# An antibody Fv on the helix and loop face of acyl carrier protein

The binder covered a surface of acyl carrier protein from Rhodospirillaceae where a helix with exposed hydrophobic side chains lay beside a largely polar loop. All structures and binding effects described here were computed, and experiments might show something different.

Target sequence: MSDVESKIYDIIVEKTNIDRAKLTREASLSELEISSLDFVEIVFAVEEEFDIEVPYNANTQDQDFKALGDIVGAVEKLVEERG

Starting Fv: VH: QVQLVQSGAEVKKPGSSVKVSCKASGGTFSESNIHWVRQAPGQGLEWMGGIDLLSDTTDYNQRFKGRVTITADESTSTAYMELSSLRSEDTAVYYCARSPNFFTPRKPEEYWGQGTLVTVSS VL: DIVMTQTPLSLSVTPGQPASISCRSSQSFDDIEAFLRMHWYLQKPGQSPQLLIYFMFYRASGVPDRFSGSGSGTDFTLKISRVEAEDVGVYYCMQKVGLRFTFGQGTKLEIK

Modelled complex:
């Protein structure tokens, strides 16, 4: 588990009280019952933790973020690009 | 800063066509979406279609199927909307809008043109 | 096809009082999909539409914090905690799926 992944899961536990054992890259956001408000607060906390801005694809017909791995992967890419 | 300037008002006869232009200045034209939205007098907003300039793909409102064509010329940073087989019900203000292909929570950069009145009358 | 239904279609509000506008989608999405697709626009008299709220919650640049958005499933709400004279205009909810915009009918807000 990467440092980025571990920190993101710490944030999710803090914001939602979801059991950390349920947090994997394959875990579905809808099955974890992460609400829109929880999602926004998680993203804001992640952005502050890593000093990044998470972009959203304006044109996708499918949701970009379906599983935790989608969030983790996006953040890992942004952190790597920053240097 | 991004600005969108549309072509001037037009008066058209039923059965003809109109082509409205939308010239963008500022920003990166090719990394954006252009949408066309119209508003009949006293009515709400109606999306006509849009173009994703990065992927060069279009989508259209089914209510206009076959009558609307959206194109762009990257060399002039200008998008166009052509509406054919005009009817009196097509009398409306036509707007273009530009947004980025990707949004961030801190960059809600969407810009609208001033609108183009198209009047269709006999 | 998705239909967005706004309620009410017209509001008359005393300055300083709250206002609330509801928008209902004919198609349900999970909370994350709804978040990414729901936006609000304001068209002030004689002006082009302008983005007011995007991604359900985020205020566009220059929008005061008395405006807030919320919702889940099929039901979405725009709230104005204290209406001011400058808030007059027509408010539209909009759902974006791919390039496709689907507007509600609009809600005209007037000052009493």
């Amino acid at each position: 588990m990467s440092d980025v992944e571990s920190k993101i899961y710490d944030i999710i536990v803090e914001k939602t009280n979801i059991d950390r054992a349920k947090l994997t890259r394959e875990a579905s956001l809808s099955e974890l019952e992460i609400s829109s408000l929880d999602f926004v607060e998680i993203v804001f906390a992640v952005e502050e933790e890593f000093d990044i801005e998470v972009p959203y694809n304006a044109n996708t017909q499918d949701q970009d973020f379906k599983a935790l791995g989608d969030i983790v992967g996006a953040v890992e890419k942004l952190v790597e690009e920053r240097g | 800063q991004v600005q969108l300037v549309q072509s001037g008002a037009e008066v058209k006869k039923p059965g003809s066509s109109v082509k409205v232009s939308c010239k963008a200045s500022g920003g990166t034209f090719s990394e954006s979406n252009i949408h066309w939205v119209r508003q009949a007098p006293g009515q709400g907003l109606e999306w006509m279609g849009g173009i994703d300039l990065l992927s060069d793909t279009t989508d259209y409102n089914q209510r206009f199927k076959g009558r609307v064509t959206i194109t762009a010329d990257e060399s002039t940073s200008t998008a166009y909307m052509e509406l054919s087989s005009l009817r009196s019900e097509d009398t409306a203000v036509y707007y273009c809008a530009r947004s980025p292909n990707f949004f961030t929570p801190r960059k809600p950069e969407e810009y609208w043109g001033q609108g183009t009145l198209v009047t269709v009358s006999s | 096809d998705i239909v967005m239904t706004q309620t009410p279609l017209s509001l008359s509000v005393t300055p300083g009082q709250p206002a609330s506008i509801s928008c209902r989608s004919s198609q349900s999405f999970d909370d994350i999909e709804a978040f990414l697709r729901m936006h609000w626009y304001l068209q002030k008299p004689g002006q082009s539409p302008q983005l007011l709220i995007y991604f359900m919650f985020y205020r566009a640049s220059g929008v005061p914090d008395r405006f807030s958005g919320s919702g889940s499933g099929t039901d979405f709400t725009l709230k104005i905690s204290r209406v001011e004279a400058e808030d007059v205009g027509v408010y539209y909810c909009m759902q974006k799926v791919g390039l496709r915009f689907t507007f509600g009918q609009g809600t005209k807000l007037e000052i009493k």

Binder residues are marked HC (heavy chain) or LC (light chain), and unmarked residues belong to the target. Numbering runs sequentially along each chain and follows no antibody scheme.

The target's helix presented Ser36, Leu37, Phe39, Val40 and Phe44, mostly to the LC. Its loop offered the ring of Tyr56, backbone hydrogen bonds to CDR-H3, and the amide of Asn59. Each design was made from the parent sequence, meaning the best one so far.

## The aromatic patch around Tyr56

The first design, LC Leu36Trp, enlarged a CDR-L1 leucine that rested against Tyr56. Predicted affinity fell relative to the starting sequence, which remained the parent. The variant could not be placed reliably on the target, so its contacts offered no explanation.

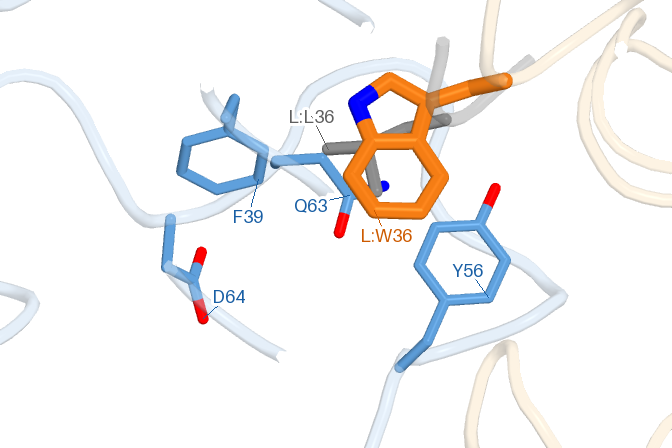
LC Leu36Trp near Phe39, Tyr56, Gln63 and Asp64, with the old side chain gray, the new one orange and target residues blue. The close-ups each come from a single predicted structure, whose polar contacts are dashed; the text follows the consensus of the predictions, so the two can differ.

HC Asn101Val + HC Pro105Leu changed two CDR-H3 residues: the asparagine shared a backbone hydrogen bond with Ala58, and the proline lay against Phe44 and Tyr56. Per the model, binding moved sharply upward, and both swaps entered the parent sequence. HC Val101 kept the backbone bond, while HC Leu105 reached Val40 and Val43 as well as both rings. Fuller burial of the hydrophobic helix plausibly outweighed the loss of LC hydrogen bonds to Gln61 and Gln63, although neither swap could be credited alone.

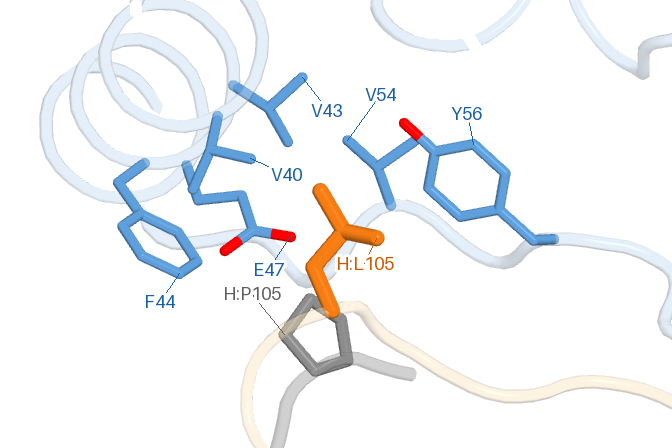
HC Pro105Leu with Val40, Val43, Phe44, Glu47, Val54 and Tyr56.

## Asn59 and the edge of the helix

LC Gly98Gln added a side chain in CDR-L3, where glycine only grazed the stretch from Ala58 to Gln61. Against the parent sequence, the variant tied on predicted affinity and was set aside. Glutamine bonded to the Asn59 backbone and lay along Asn59, Thr60 and Gln61, but HC Phe102 lost Pro55 and LC Leu99 lost Asn59, so gains and losses may have cancelled.

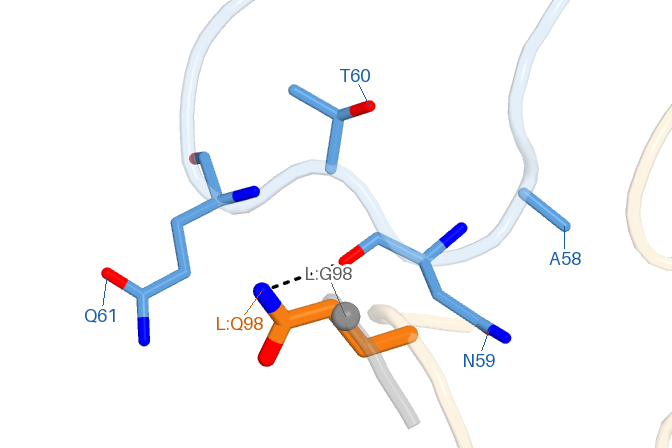
LC Gly98Gln beside Ala58, Asn59, Thr60 and Gln61.

HC Asn33Thr replaced a CDR-H1 residue hydrogen-bonded to Asn59. Predicted affinity stayed level, and the parent sequence stood. Threonine also bonded to Asn59, suggesting that a hydroxyl could stand in for the amide.

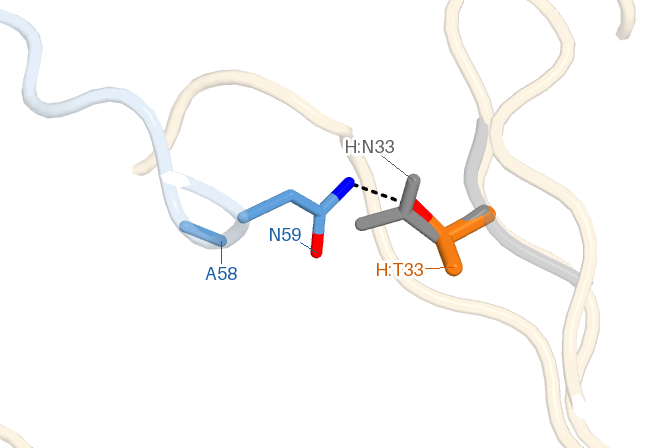
HC Asn33Thr beside Ala58 and Asn59.

LC Tyr58Asn removed a CDR-L2 ring that brushed Leu37 and Val40. Modelled binding moved neither up nor down, and tyrosine was retained. Asparagine found no lasting contact, while LC Arg37 gained a salt bridge to Asp62. The ring apparently contributed little in this parent.

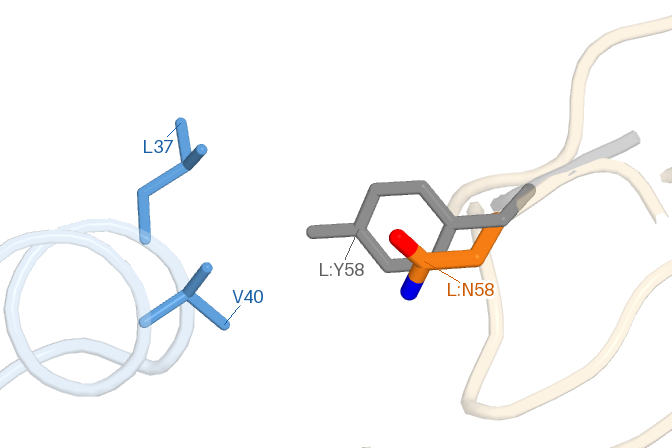
LC Tyr58Asn near Leu37 and Val40.

## The helix face and the loop backbone

HC Val101Ile + LC Phe35Tyr altered the valine bonded to the Ala58 backbone and a CDR-L1 ring lying on Ser36 and Val40. Against the parent sequence, the pair lost on predicted affinity and was dropped. Isoleucine kept the bond, and tyrosine added Phe39 to the ring's contacts. Burying a hydroxyl or crowding the loop might have been costly, but the two effects could not be separated.

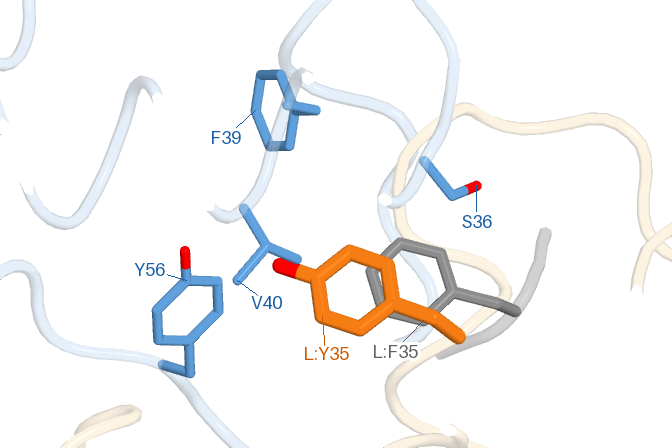
LC Phe35Tyr with Ser36, Phe39, Val40 and Tyr56.

HC Phe103Trp enlarged a CDR-H3 residue that touched Tyr56 and Ala58 and paired with the Tyr56 backbone. Predicted affinity fell, so phenylalanine stayed. Tryptophan preserved the backbone bond and the Ala58 contact but no longer nestled against Tyr56, perhaps because the indole fitted that space poorly.

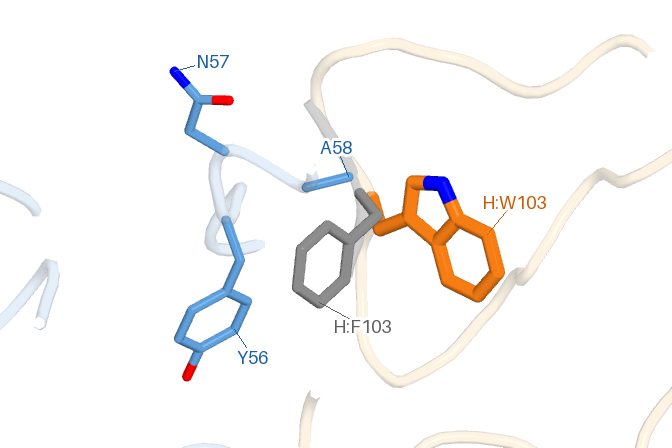
HC Phe103Trp with Tyr56, Asn57 and Ala58.

## The polar rim at Asn59 and Glu47

LC Gly98Ala put a methyl group on the glycine that skimmed Ala58 through Gln61. Per the model, binding did not move appreciably, and the swap was left out. Alanine touched Asn59, probably burying too little surface to matter.

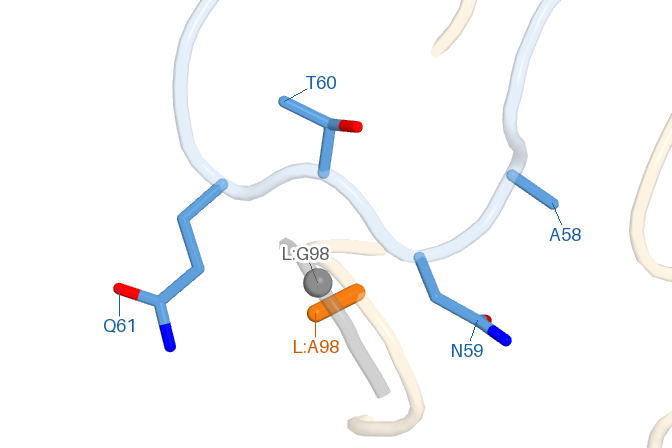
LC Gly98Ala beside Ala58, Asn59, Thr60 and Gln61.

HC Arg106Val + LC Gly98His changed the same glycine together with a CDR-H3 arginine that leaned on Phe44 and formed a salt bridge with Glu47. The variant lost heavily to the parent sequence on predicted affinity and was discarded. Valine kept only the Phe44 contact, while histidine lay along Asn59 to Gln61 and bonded to the Gln61 backbone. Since LC position 98 had tolerated glutamine and alanine, the missing salt bridge was the likelier cause, though a penalty from histidine remained possible.

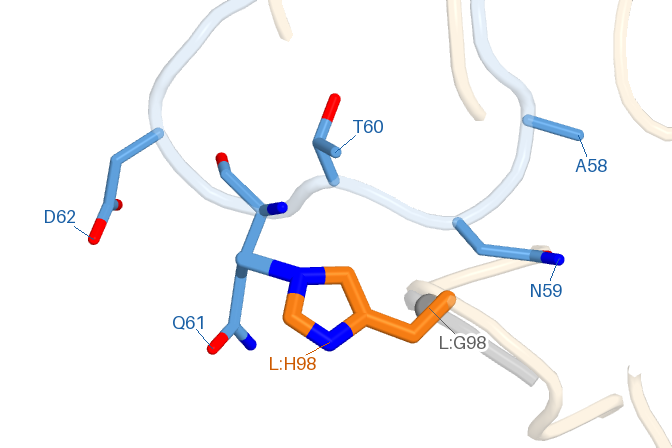
LC Gly98His beside the target segment from Ala58 to Asp62.

HC Asp52Thr removed the charge from a CDR-H2 hydrogen-bond partner of Asn59. Computed affinity stayed level, and aspartate was kept. Threonine made the bond too, so the position seemed not to need a carboxylate.

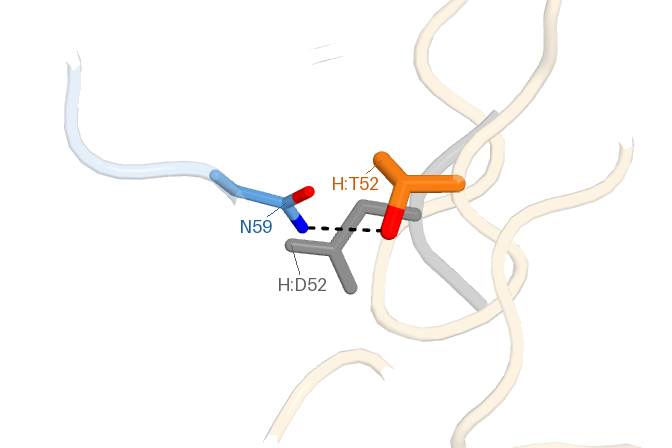
HC Asp52Thr beside Asn59.

HC Val101Leu + LC Val97Thr replaced two valines, the first bonded to the Ala58 backbone and the second, in CDR-L3, just within reach of Gln61. Modelled binding moved downward, and neither swap was kept. Leucine held the bond and added contact with Asn59, whereas threonine had no stable target partner. These small changes did not explain the decline or show which swap caused it.

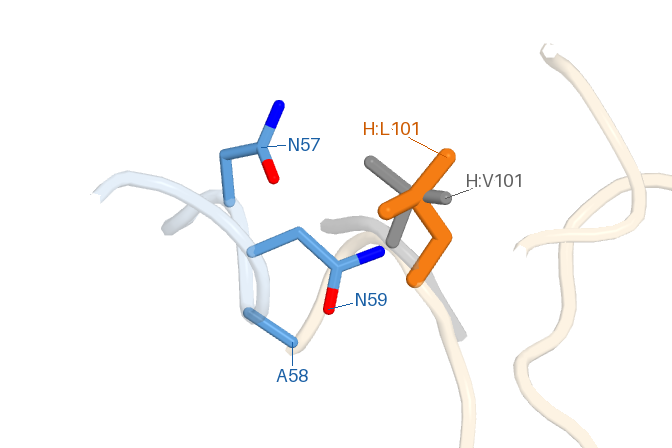
HC Val101Leu with Asn57, Ala58 and Asn59.

HC Asn33Tyr put a ring in place of the CDR-H1 amide bonded to Asn59. The variant tied with the parent sequence on predicted affinity and went no further. Tyrosine still bonded to Asn59 and also covered it and Ala58, while contacts elsewhere with Pro55 and Gln63 disappeared. With three different side chains making this bond, size appeared to matter little.

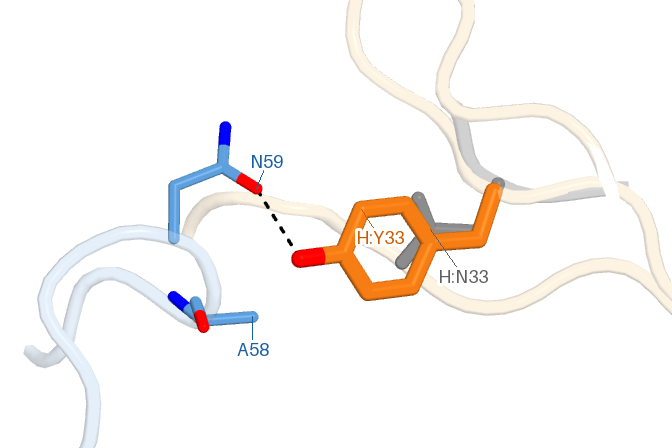
HC Asn33Tyr beside Ala58 and Asn59, with the old binder laid onto the new pose.

## Between the helix and the loop

HC Leu105Met exchanged the leucine seated among Val40, Val43, Phe44 and Tyr56 for an unbranched side chain. Predicted affinity fell, and leucine remained. Methionine touched only Phe39 and Phe44, suggesting that this site responded to shape as well as hydrophobicity.

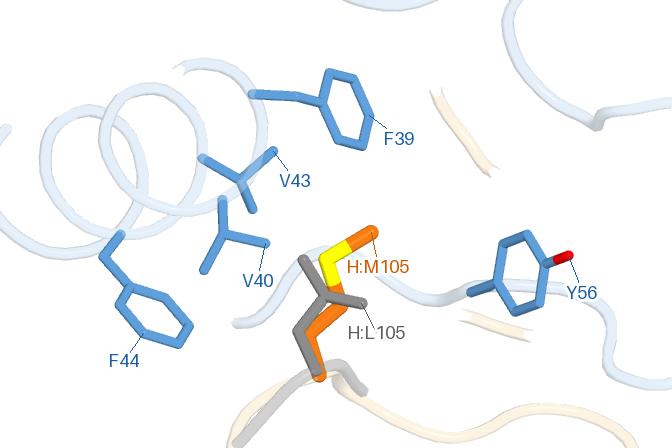
HC Leu105Met with Phe39, Val40, Val43, Phe44 and Tyr56.

LC Lys96Arg changed a CDR-L3 lysine that bonded to both Asn59 and the Ala58 backbone. Per the model, binding moved neither way, leaving the parent sequence unchanged. Arginine kept only the Asn59 bond, so the other was probably dispensable.

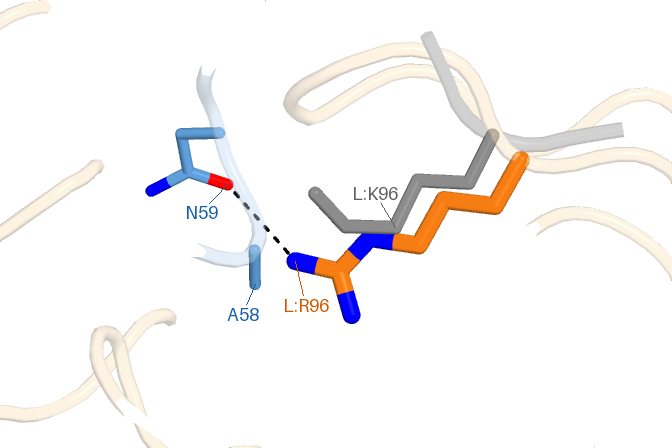
LC Lys96Arg beside Ala58 and Asn59.

LC Leu36Trp was then made in the parent carrying HC Val101 and HC Leu105, where the LC leucine still touched Tyr56. The variant won on predicted affinity and became the parent sequence. Tryptophan spanned Phe39, Tyr56, Gln61 and Asp62, plausibly helping by bridging helix and loop. Elsewhere, HC Thr104 gained a hydrogen bond to Glu53 and LC Glu33 a salt bridge to Lys66, while HC Leu105 lost Val43. The same swap had lowered predicted affinity in the starting sequence, so its value apparently depended on the altered CDR-H3.

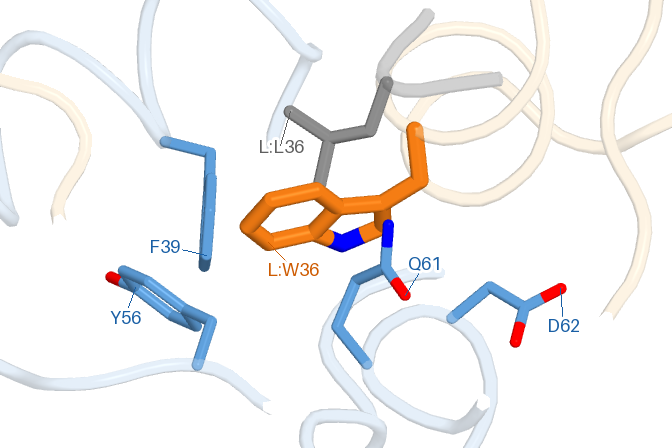
LC Leu36Trp with Phe39, Tyr56, Gln61 and Asp62.

LC Tyr58Leu replaced the CDR-L2 ring, which in this parent rested on Val40 and Phe44. Predicted affinity rose, and the swap was kept. Leucine itself made no persistent contact, but HC Arg106 gained a hydrogen bond to the Phe44 backbone and LC Asp31 gained bonds to Ser36, as the Lys66 salt bridge disappeared. The benefit may have been indirect, through a resettling of nearby loops. Because asparagine had only tied in an earlier parent, removal of the ring alone was not an established cause.

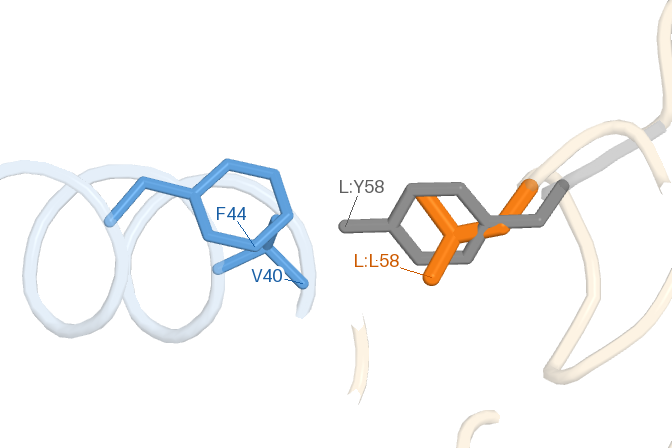
LC Tyr58Leu near Val40 and Phe44.

## The interface as a whole

The best design combined HC Asn101Val + HC Pro105Leu + LC Leu36Trp + LC Tyr58Leu. It was predicted to bind far better than the starting Fv, and its interface was modelled with confidence.

Final Fv: VH: QVQLVQSGAEVKKPGSSVKVSCKASGGTFSESNIHWVRQAPGQGLEWMGGIDLLSDTTDYNQRFKGRVTITADESTSTAYMELSSLRSEDTAVYYCARSPVFFTLRKPEEYWGQGTLVTVSS VL: DIVMTQTPLSLSVTPGQPASISCRSSQSFDDIEAFWRMHWYLQKPGQSPQLLIYFMFLRASGVPDRFSGSGSGTDFTLKISRVEAEDVGVYYCMQKVGLRFTFGQGTKLEIK

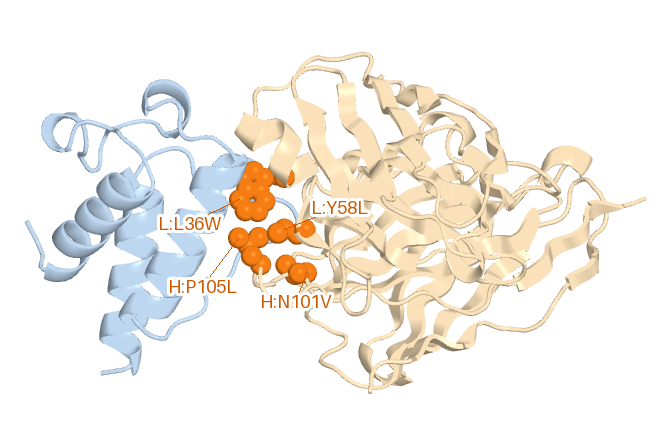
The whole final complex, with the target pale blue, the binder pale orange and side chains that differ from the start as orange spheres.

The predictions favored well-fitted hydrophobic side chains around Phe39, Val40, Phe44 and Tyr56: leucine at HC 105, phenylalanine at HC 103 and LC 35, and tryptophan at LC 36 once CDR-H3 carried its two swaps. Backbone bonds from HC Val101 and HC Phe103 held the target's loop, and HC Arg106 supplied a positive charge beside Glu47 and Glu48. In that setting, leucine was preferred to tyrosine at LC 58.

Around Asn59, the predictions accepted alternative hydrogen-bonding side chains at HC 33, HC 52 and LC 96 without rewarding them, and extra contacts from LC 98 brought no gain. They argued against methionine at HC 105 and tryptophan at HC 103. On the weaker evidence of paired swaps, they also discouraged enlarging HC Val101, adding a hydroxyl to LC Phe35 and removing the charge of HC Arg106.